# Fitting an antibody to an acidic surface with exposed hydrophobic groups

How can a binder cover exposed hydrophobic side chains when carboxylates lie all around them? Burying nonpolar surface is generally rewarding, but taking water from a charge is costly unless a partner replaces it. An antibody Fv meets this problem on our target, a DUF4926 domain-containing protein from Pseudomonadota. All structures and binding effects here are computed, not measured.

Target sequence: MSAMKENDTFQLSRPVEAELIGEHTAVTLPTGTTVAVVLVFGDPTSPEAYEIEAYLPETDRYALATIAARDI

Starting antibody: VH: QVQLVQSGAEVKKPGASVKVSCKASGYTFGGRLLNWMRQAPGQGLEWMGWIQLSGDLTKYADKFQGRVTFTLDTSISTAYMELSRLRSDDTAVYYCARMDYSYGDARSYWGQGTLVTVSS VL: DVVMTQSPLSLPVTLGQPASISCRSSQSLVDSDGHSLLHWYLQKPGQSPQLLIYKASNRASGVPDRFSGSGSGTDFTLKISRVEAEDVGVYYCMQIFYTPITFGQGTKLEIK

Predicted starting complex, target first:
Amino acid sequence: MSAMKENDTFQLSRPVEAELIGEHTAVTLPTGTTVAVVLVFGDPTSPEAYEIEAYLPETDRYALATIAARDI
Amino acid sequence: QVQLVQSGAEVKKPGASVKVSCKASGYTFGGRLLNWMRQAPGQGLEWMGWIQLSGDLTKYADKFQGRVTFTLDTSISTAYMELSRLRSDDTAVYYCARMDYSYGDARSYWGQGTLVTVSS
Amino acid sequence: DVVMTQSPLSLPVTLGQPASISCRSSQSLVDSDGHSLLHWYLQKPGQSPQLLIYKASNRASGVPDRFSGSGSGTDFTLKISRVEAEDVGVYYCMQIFYTPITFGQGTKLEIK
């Protein structure tokens, strides 16, 4: 897949375990959740992983997760 | 409040293995990264790699590839670092750490460190 | 690997005087948002490292405002406007943008 950069968005192709911001409580982001890249790990032209953010409208909460670049 | 509590100091002989534990409290393992670092006496910090706390992402620094293994026991919120074929220059304090910089209130939590001494 | 080079490595300072620590990276640490992913840690004697500054210039929670960070790209500076006794320890710059994560050699600040 093409390298992503900060503020890029995409939809999850599978469920991802994340943490609610502020509480460190685990939450599962379902397949199809739209997420935004907030940090890129590794070379920008060949990233290793991304930190992603999702907004959860049901609870008005934000969650963070890390996802391997190969899994996008 | 998030805390990372590590296992106690260990003394090992060259050629042995050591397994350091890092127990998290104050949060449930999510899809975040736990980093492992070490610090030889009187020297600087060295990154050993990371493990994703709920997923399949694991990265070892090249220097340790083949000698280090990171594992998890999520039922007790504990991560492990095992270093094999120990040498005297593996004597160091070993740290686990969460290092999150994505928000304006960055979160960095380090264990208290585990001294591993390798001597004949 | 990105090499982080700190200067000076030893920094004796008189109480109440300013201090300045330099960090240079062998590669640019600027992300696509224009932020530099350079962080500063203080390791006080006998303690684990604690975060002082993240993304070059942002103070971590609870860090006194006498600490400030500046710089972008490859050249970064940590300043302490008035050194206090509790500031003694080893200061590290660190980058997490590239793997492996790398640290500067450390700057030992002492009261002279």

Numbering is sequential along each chain, without an antibody scheme. Binder residues are marked VH or VL, and unmarked residues belong to the target. Each round is compared with the running best, initially the starting antibody.

## Round 1: VH Y109R

What happens when VH Y109R trades a CDR-H3 ring for a positive charge?

Result: Predicted binding is weaker, so the start is retained. VH Tyr109 lies against target His24 and hydrogen-bonds to it. Losing that pairing may be the cost, but the variant cannot be placed reliably.

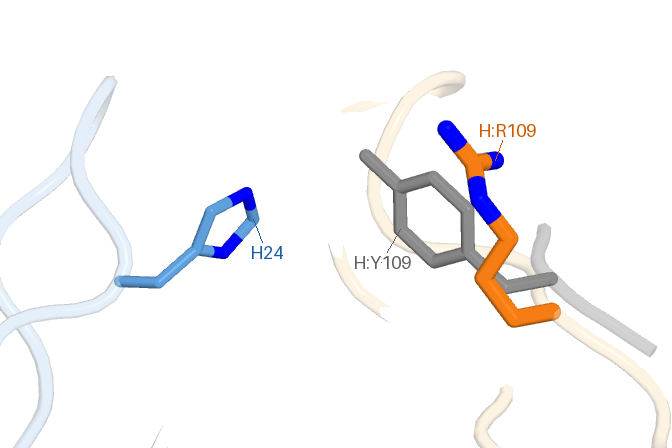
VH Y109R beside target His24, with the old side chain gray, the new one orange and the target blue. Here and below, any dashes link polar atoms that lie close in one sampled model; the text follows the consensus of the predictions, so the two can differ.

## Round 2: VH D56G, VL I96T and VL F97R

How does VH D56G in CDR-H2 combine with VL I96T and F97R in CDR-L3?

Result: The set is computed to be unfavorable and is dropped. Beforehand, VH Asp56 forms a salt bridge with target Arg70, VL Ile96 touches Phe41, and VL Phe97 meets Gly42 and Pro44. The new arrangement is uncertain, and no single substitution can be blamed.

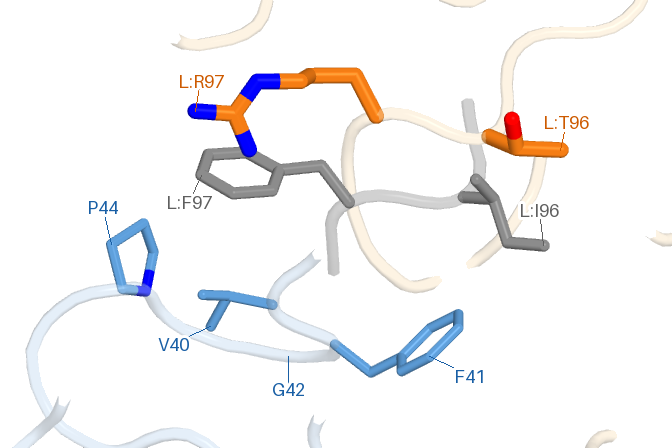
VL F97R and I96T with target Val40, Phe41, Gly42 and Pro44.

## Round 3: VH Y103F

Does removing a CDR-H3 hydroxyl through VH Y103F matter?

Result: Predicted binding is about the same, and tyrosine stays. The position loses its contact with target Ile21 and its packing and hydrogen bond with Glu53. VH Asp105 now meets Ile21, perhaps compensating.

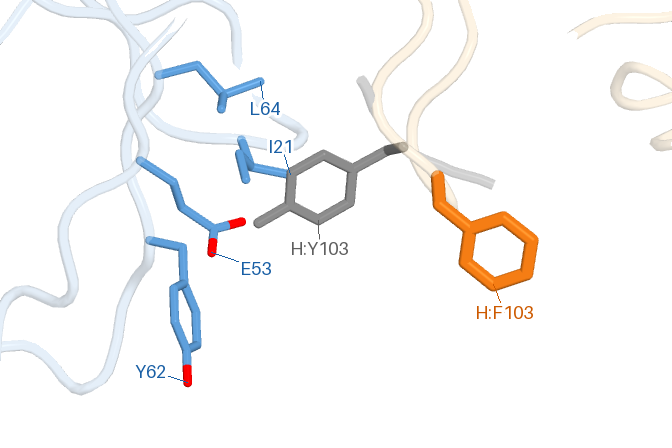
VH Y103F with target Ile21, Glu53, Tyr62 and Leu64.

## Round 4: VL F97R

What does VL F97R do alone?

Result: The modelled interaction gets stronger, making this the running best. Arginine still rests on target Pro44, though the backbone hydrogen bond to Gly42 disappears. Nearby, VL Ile96 gains contact with Leu39 and VL Thr99 with Gly42. Loop adjustment or attraction to the acidic surface may contribute, but the arginine shows no salt bridge.

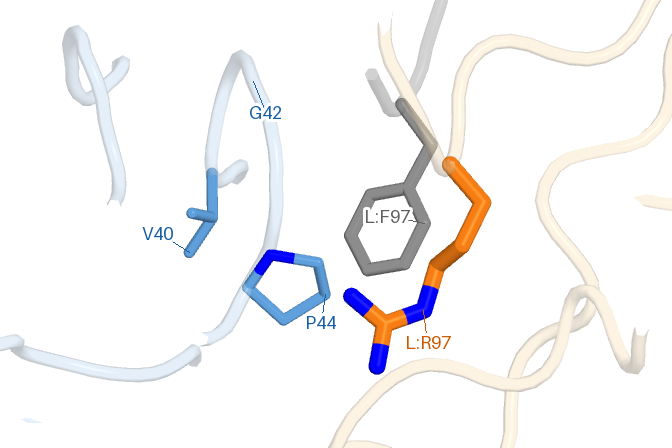
VL F97R with target Val40, Gly42 and Pro44.

## Round 5: VH Y27I, R98H and Y109S

What follows when VH Y27I, R98H and Y109S shrink the side chains around target His24?

Result: The predicted effect is negative, and none is kept. All three positions let go of His24, as does VH Val2, and the salt bridge from VH Arg98 to Glu19 vanishes. This cluster probably matters, although its members' shares cannot be separated.

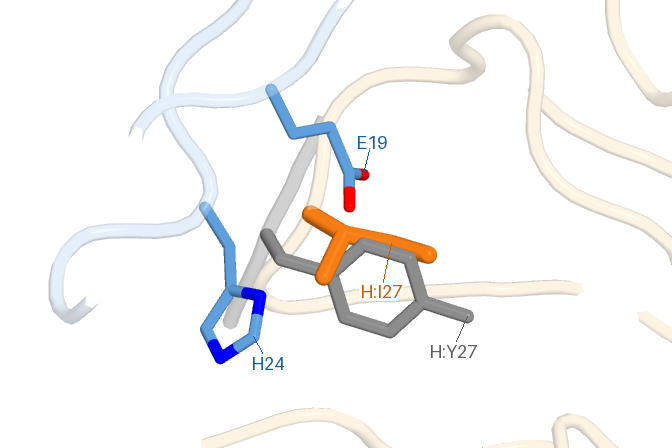
VH Y27I with target Glu19 and His24.

## Round 6: VH Y103F, VL H35N and VL I101W

How does VH Y103F fare alongside VL H35N in CDR-L1 and VL I101W in CDR-L3?

Result: The combination is expected to help, and all three enter the running best. None of these positions holds a steady target contact just beforehand, and afterward only VL Trp101 does, against Phe41. Added aromatic packing is a plausible explanation, but tryptophan is not tested alone.

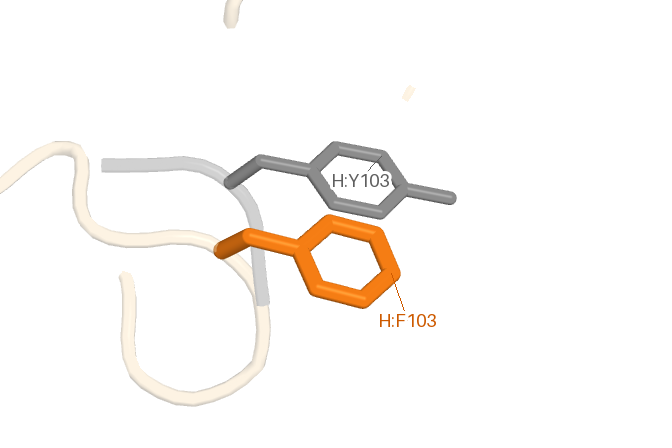
VH Y103F, with no target residue near enough to draw.

## Round 7: VL S32W

What comes of placing a bulky ring in CDR-L1 with VL S32W?

Result: The predicted effect is neutral, so serine remains. Tryptophan keeps the contact with target Lys5 and a hydrogen bond from its backbone to Glu6, but loses serine's other bonds to Glu6. Those appear replaceable.

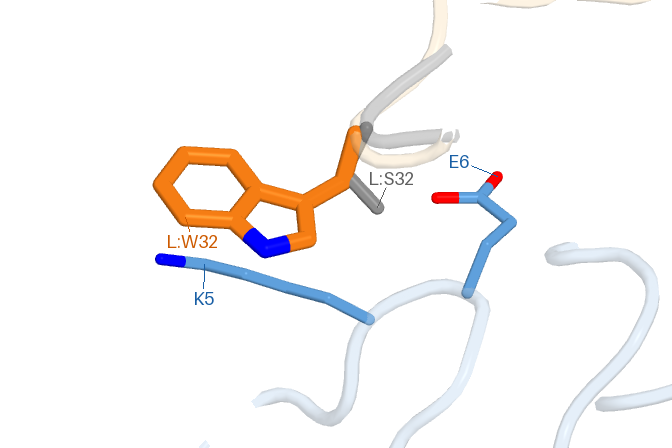
VL S32W with target Lys5 and Glu6.

## Round 8: VH L33I, R98K and D105S

What if VH L33I in CDR-H1 accompanies VH R98K and D105S in CDR-H3?

Result: Computed binding barely moves, and the running best stands. VH Ile33 still covers target Phe41 and Thr66, while VH Lys98 preserves the Glu19 salt bridge and His24 hydrogen bond. Similar chemistry seems sufficient. VH Ser105 gives up a bond to the Gly22 backbone.

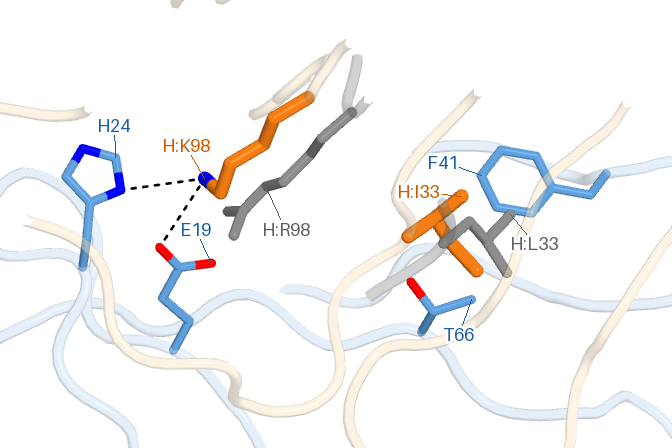
VH R98K and L33I with target Glu19, His24, Phe41 and Thr66.

## Round 9: VH R98Q, VL S32K and VL L37I

How do VH R98Q, VL S32K and VL L37I, which together move a positive charge between chains, affect the interface?

Result: Predicted binding is much weaker, and the set is discarded. VH Gln98 holds neither Glu19 nor His24. VL Lys32 touches Lys5 but loses the hydrogen bonds to Glu6, while VL Ile37 stays on Leu39. Given round 8, the missing salt bridge is a reasonable suspect, though neighboring lysines may also repel.

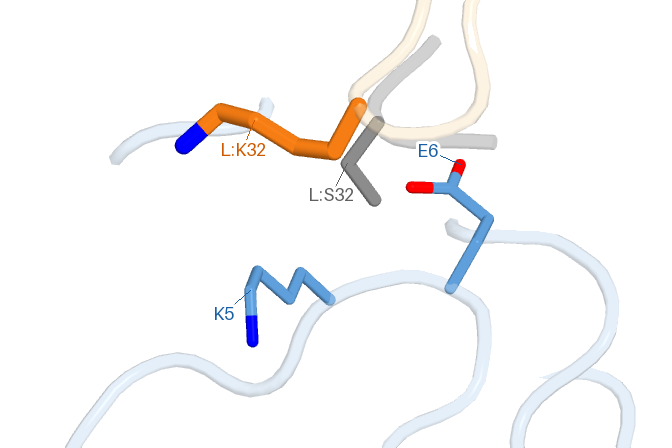
VL S32K with target Lys5 and Glu6.

## Round 10: VL D33A

What is the effect of VL D33A, which trims a hydrogen-bonding carboxylate from CDR-L1?

Result: The substitution is computed to be favorable and joins the running best. Aspartate bonds to target Asn7 but also presses against Glu6, whereas alanine only grazes both. Removing an acid beside an acid may outweigh the lost bond. Distant contacts shift too, with VH Asp100 reaching Leu64 and VH Tyr27 leaving His24.

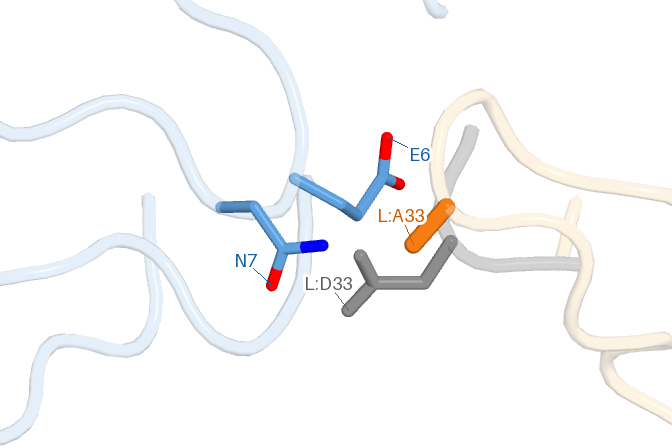
VL D33A with target Glu6 and Asn7.

## Round 11: VH G30H, VL S32K and VL L37Y

What do the larger side chains of VH G30H, VL S32K and VL L37Y bring?

Result: Together they are expected to hurt, so they are left behind. VH His30 reaches target Glu17, and VL Tyr37 remains on Leu39. VL Lys32 loses hold of Lys5 and Glu6, although VL Asn35 and VL Lys55 pick up Glu6. These mixed changes do not identify a cause.

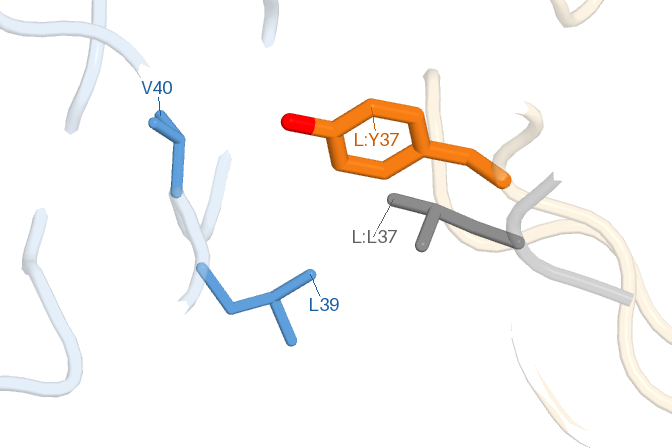
VL L37Y with target Leu39 and Val40.

## Round 12: VL D31N

Does turning a CDR-L1 acid into an amide with VL D31N make a difference?

Result: The modelled interaction is essentially unchanged, and aspartate stays. Asparagine replaces a like-charge encounter with target Glu6 by a hydrogen bond, and VL Lys55 gains a salt bridge there. However, VL Ser32 loses its bonds to Glu6, so the effects may cancel.

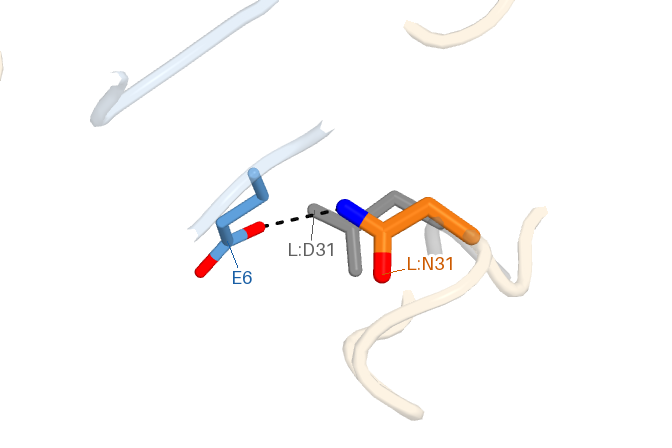
VL D31N with target Glu6.

## Round 13: VH Y101P

What happens when VH Y101P constrains the CDR-H3 backbone?

Result: The modelled interaction gets weaker, so tyrosine is retained. VH Tyr101 lies against target Leu39 and bonds to Glu51 through its backbone. Proline only brushes Leu39 and has no backbone NH to donate, which together could explain the decline.

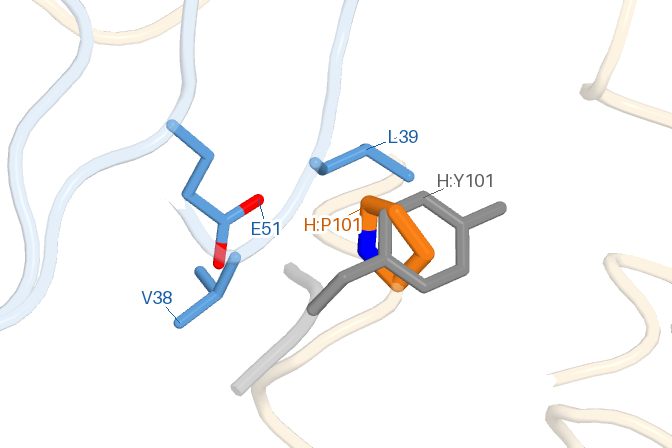
VH Y101P with target Val38, Leu39 and Glu51.

## Round 14: VH G31S, VH F103P and VL D31N

How does another proline, VH F103P, fare with VH G31S and VL D31N?

Result: Predicted binding stays roughly level, and the running best is unchanged. In that design, VH Phe103 now contacts target Ala36, Val37, Val38 and Glu53, all of which proline gives up. New hydrogen bonds may compensate: VH Ser31 reaches the backbones of Glu17 and Thr66, and VL Asn31 bonds to Glu6.

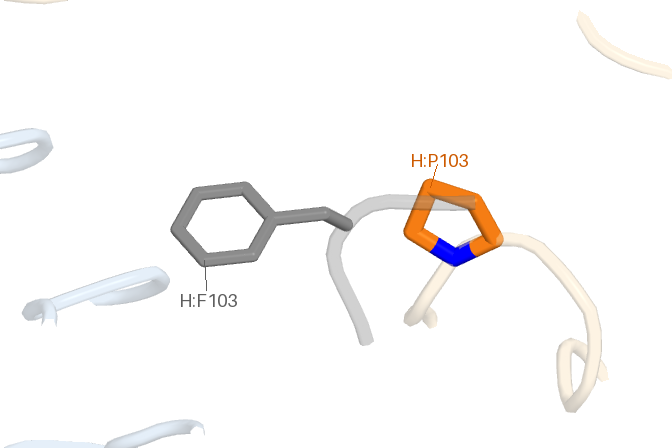
VH F103P, with the old binder laid onto the new pose and no target residue near enough to draw.

## Round 15: VH L33V, VH K59G and VL L37K

Where does the balance fall with VH L33V, VH K59G and VL L37K?

Result: The computed effect is neutral, and the set is not adopted. VH Val33 keeps target Phe41 but loses Thr66, and VH Gly59 forfeits a salt bridge to Glu48. VL Lys37 may offset this by staying on Leu39, touching Glu6 and bonding to the Val38 backbone.

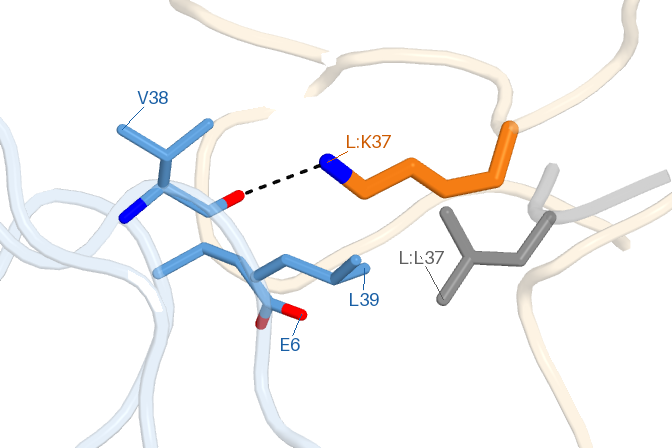
VL L37K with target Glu6, Val38 and Leu39.

## What the target wants

The overall best comes from round 10 and carries VH Y103F with VL D33A, H35N, F97R and I101W. Its predicted binding is far stronger than the start's, and its interface is modelled with confidence.

Final antibody: VH: QVQLVQSGAEVKKPGASVKVSCKASGYTFGGRLLNWMRQAPGQGLEWMGWIQLSGDLTKYADKFQGRVTFTLDTSISTAYMELSRLRSDDTAVYYCARMDYSFGDARSYWGQGTLVTVSS VL: DVVMTQSPLSLPVTLGQPASISCRSSQSLVDSAGNSLLHWYLQKPGQSPQLLIYKASNRASGVPDRFSGSGSGTDFTLKISRVEAEDVGVYYCMQIRYTPWTFGQGTKLEIK

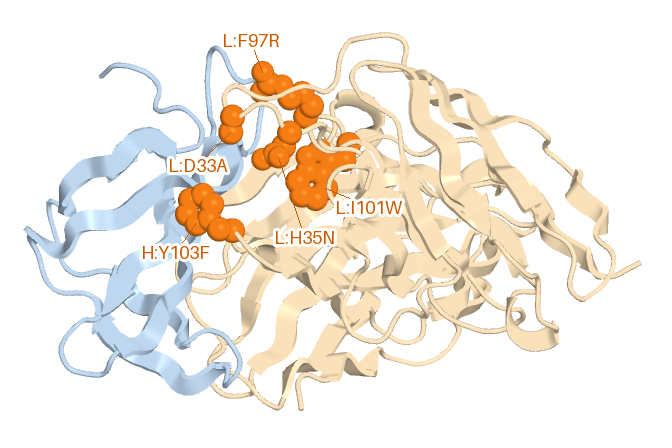
The final complex, with the target pale blue, the binder pale orange and side chains that differ from the start as orange spheres.

The predictions favor arginine or lysine at VH 98 to pair with target Glu19, and VH Tyr109 against His24. They favor hydrophobic cover for Phe41 and Leu39, supplied by VH Leu33, VH Trp50, VH Tyr101, VL Ile96 and VL Trp101, with a backbone NH at VH 101 for Glu51. VH Arg32 and VH Asp56 add salt bridges to Glu51 and Arg70, though their individual worth is untested. Arginine is preferred to phenylalanine at VL 97, and alanine to aspartate at VL 33 beside Glu6.

The predictions argue against dismantling the Glu19 and His24 contacts or placing proline at VH 101. Lysine at VL 32 also warrants caution, although it appears only in combinations. Elsewhere, count a new bond against what its neighbors lose, since such exchanges often leave predicted binding where it was.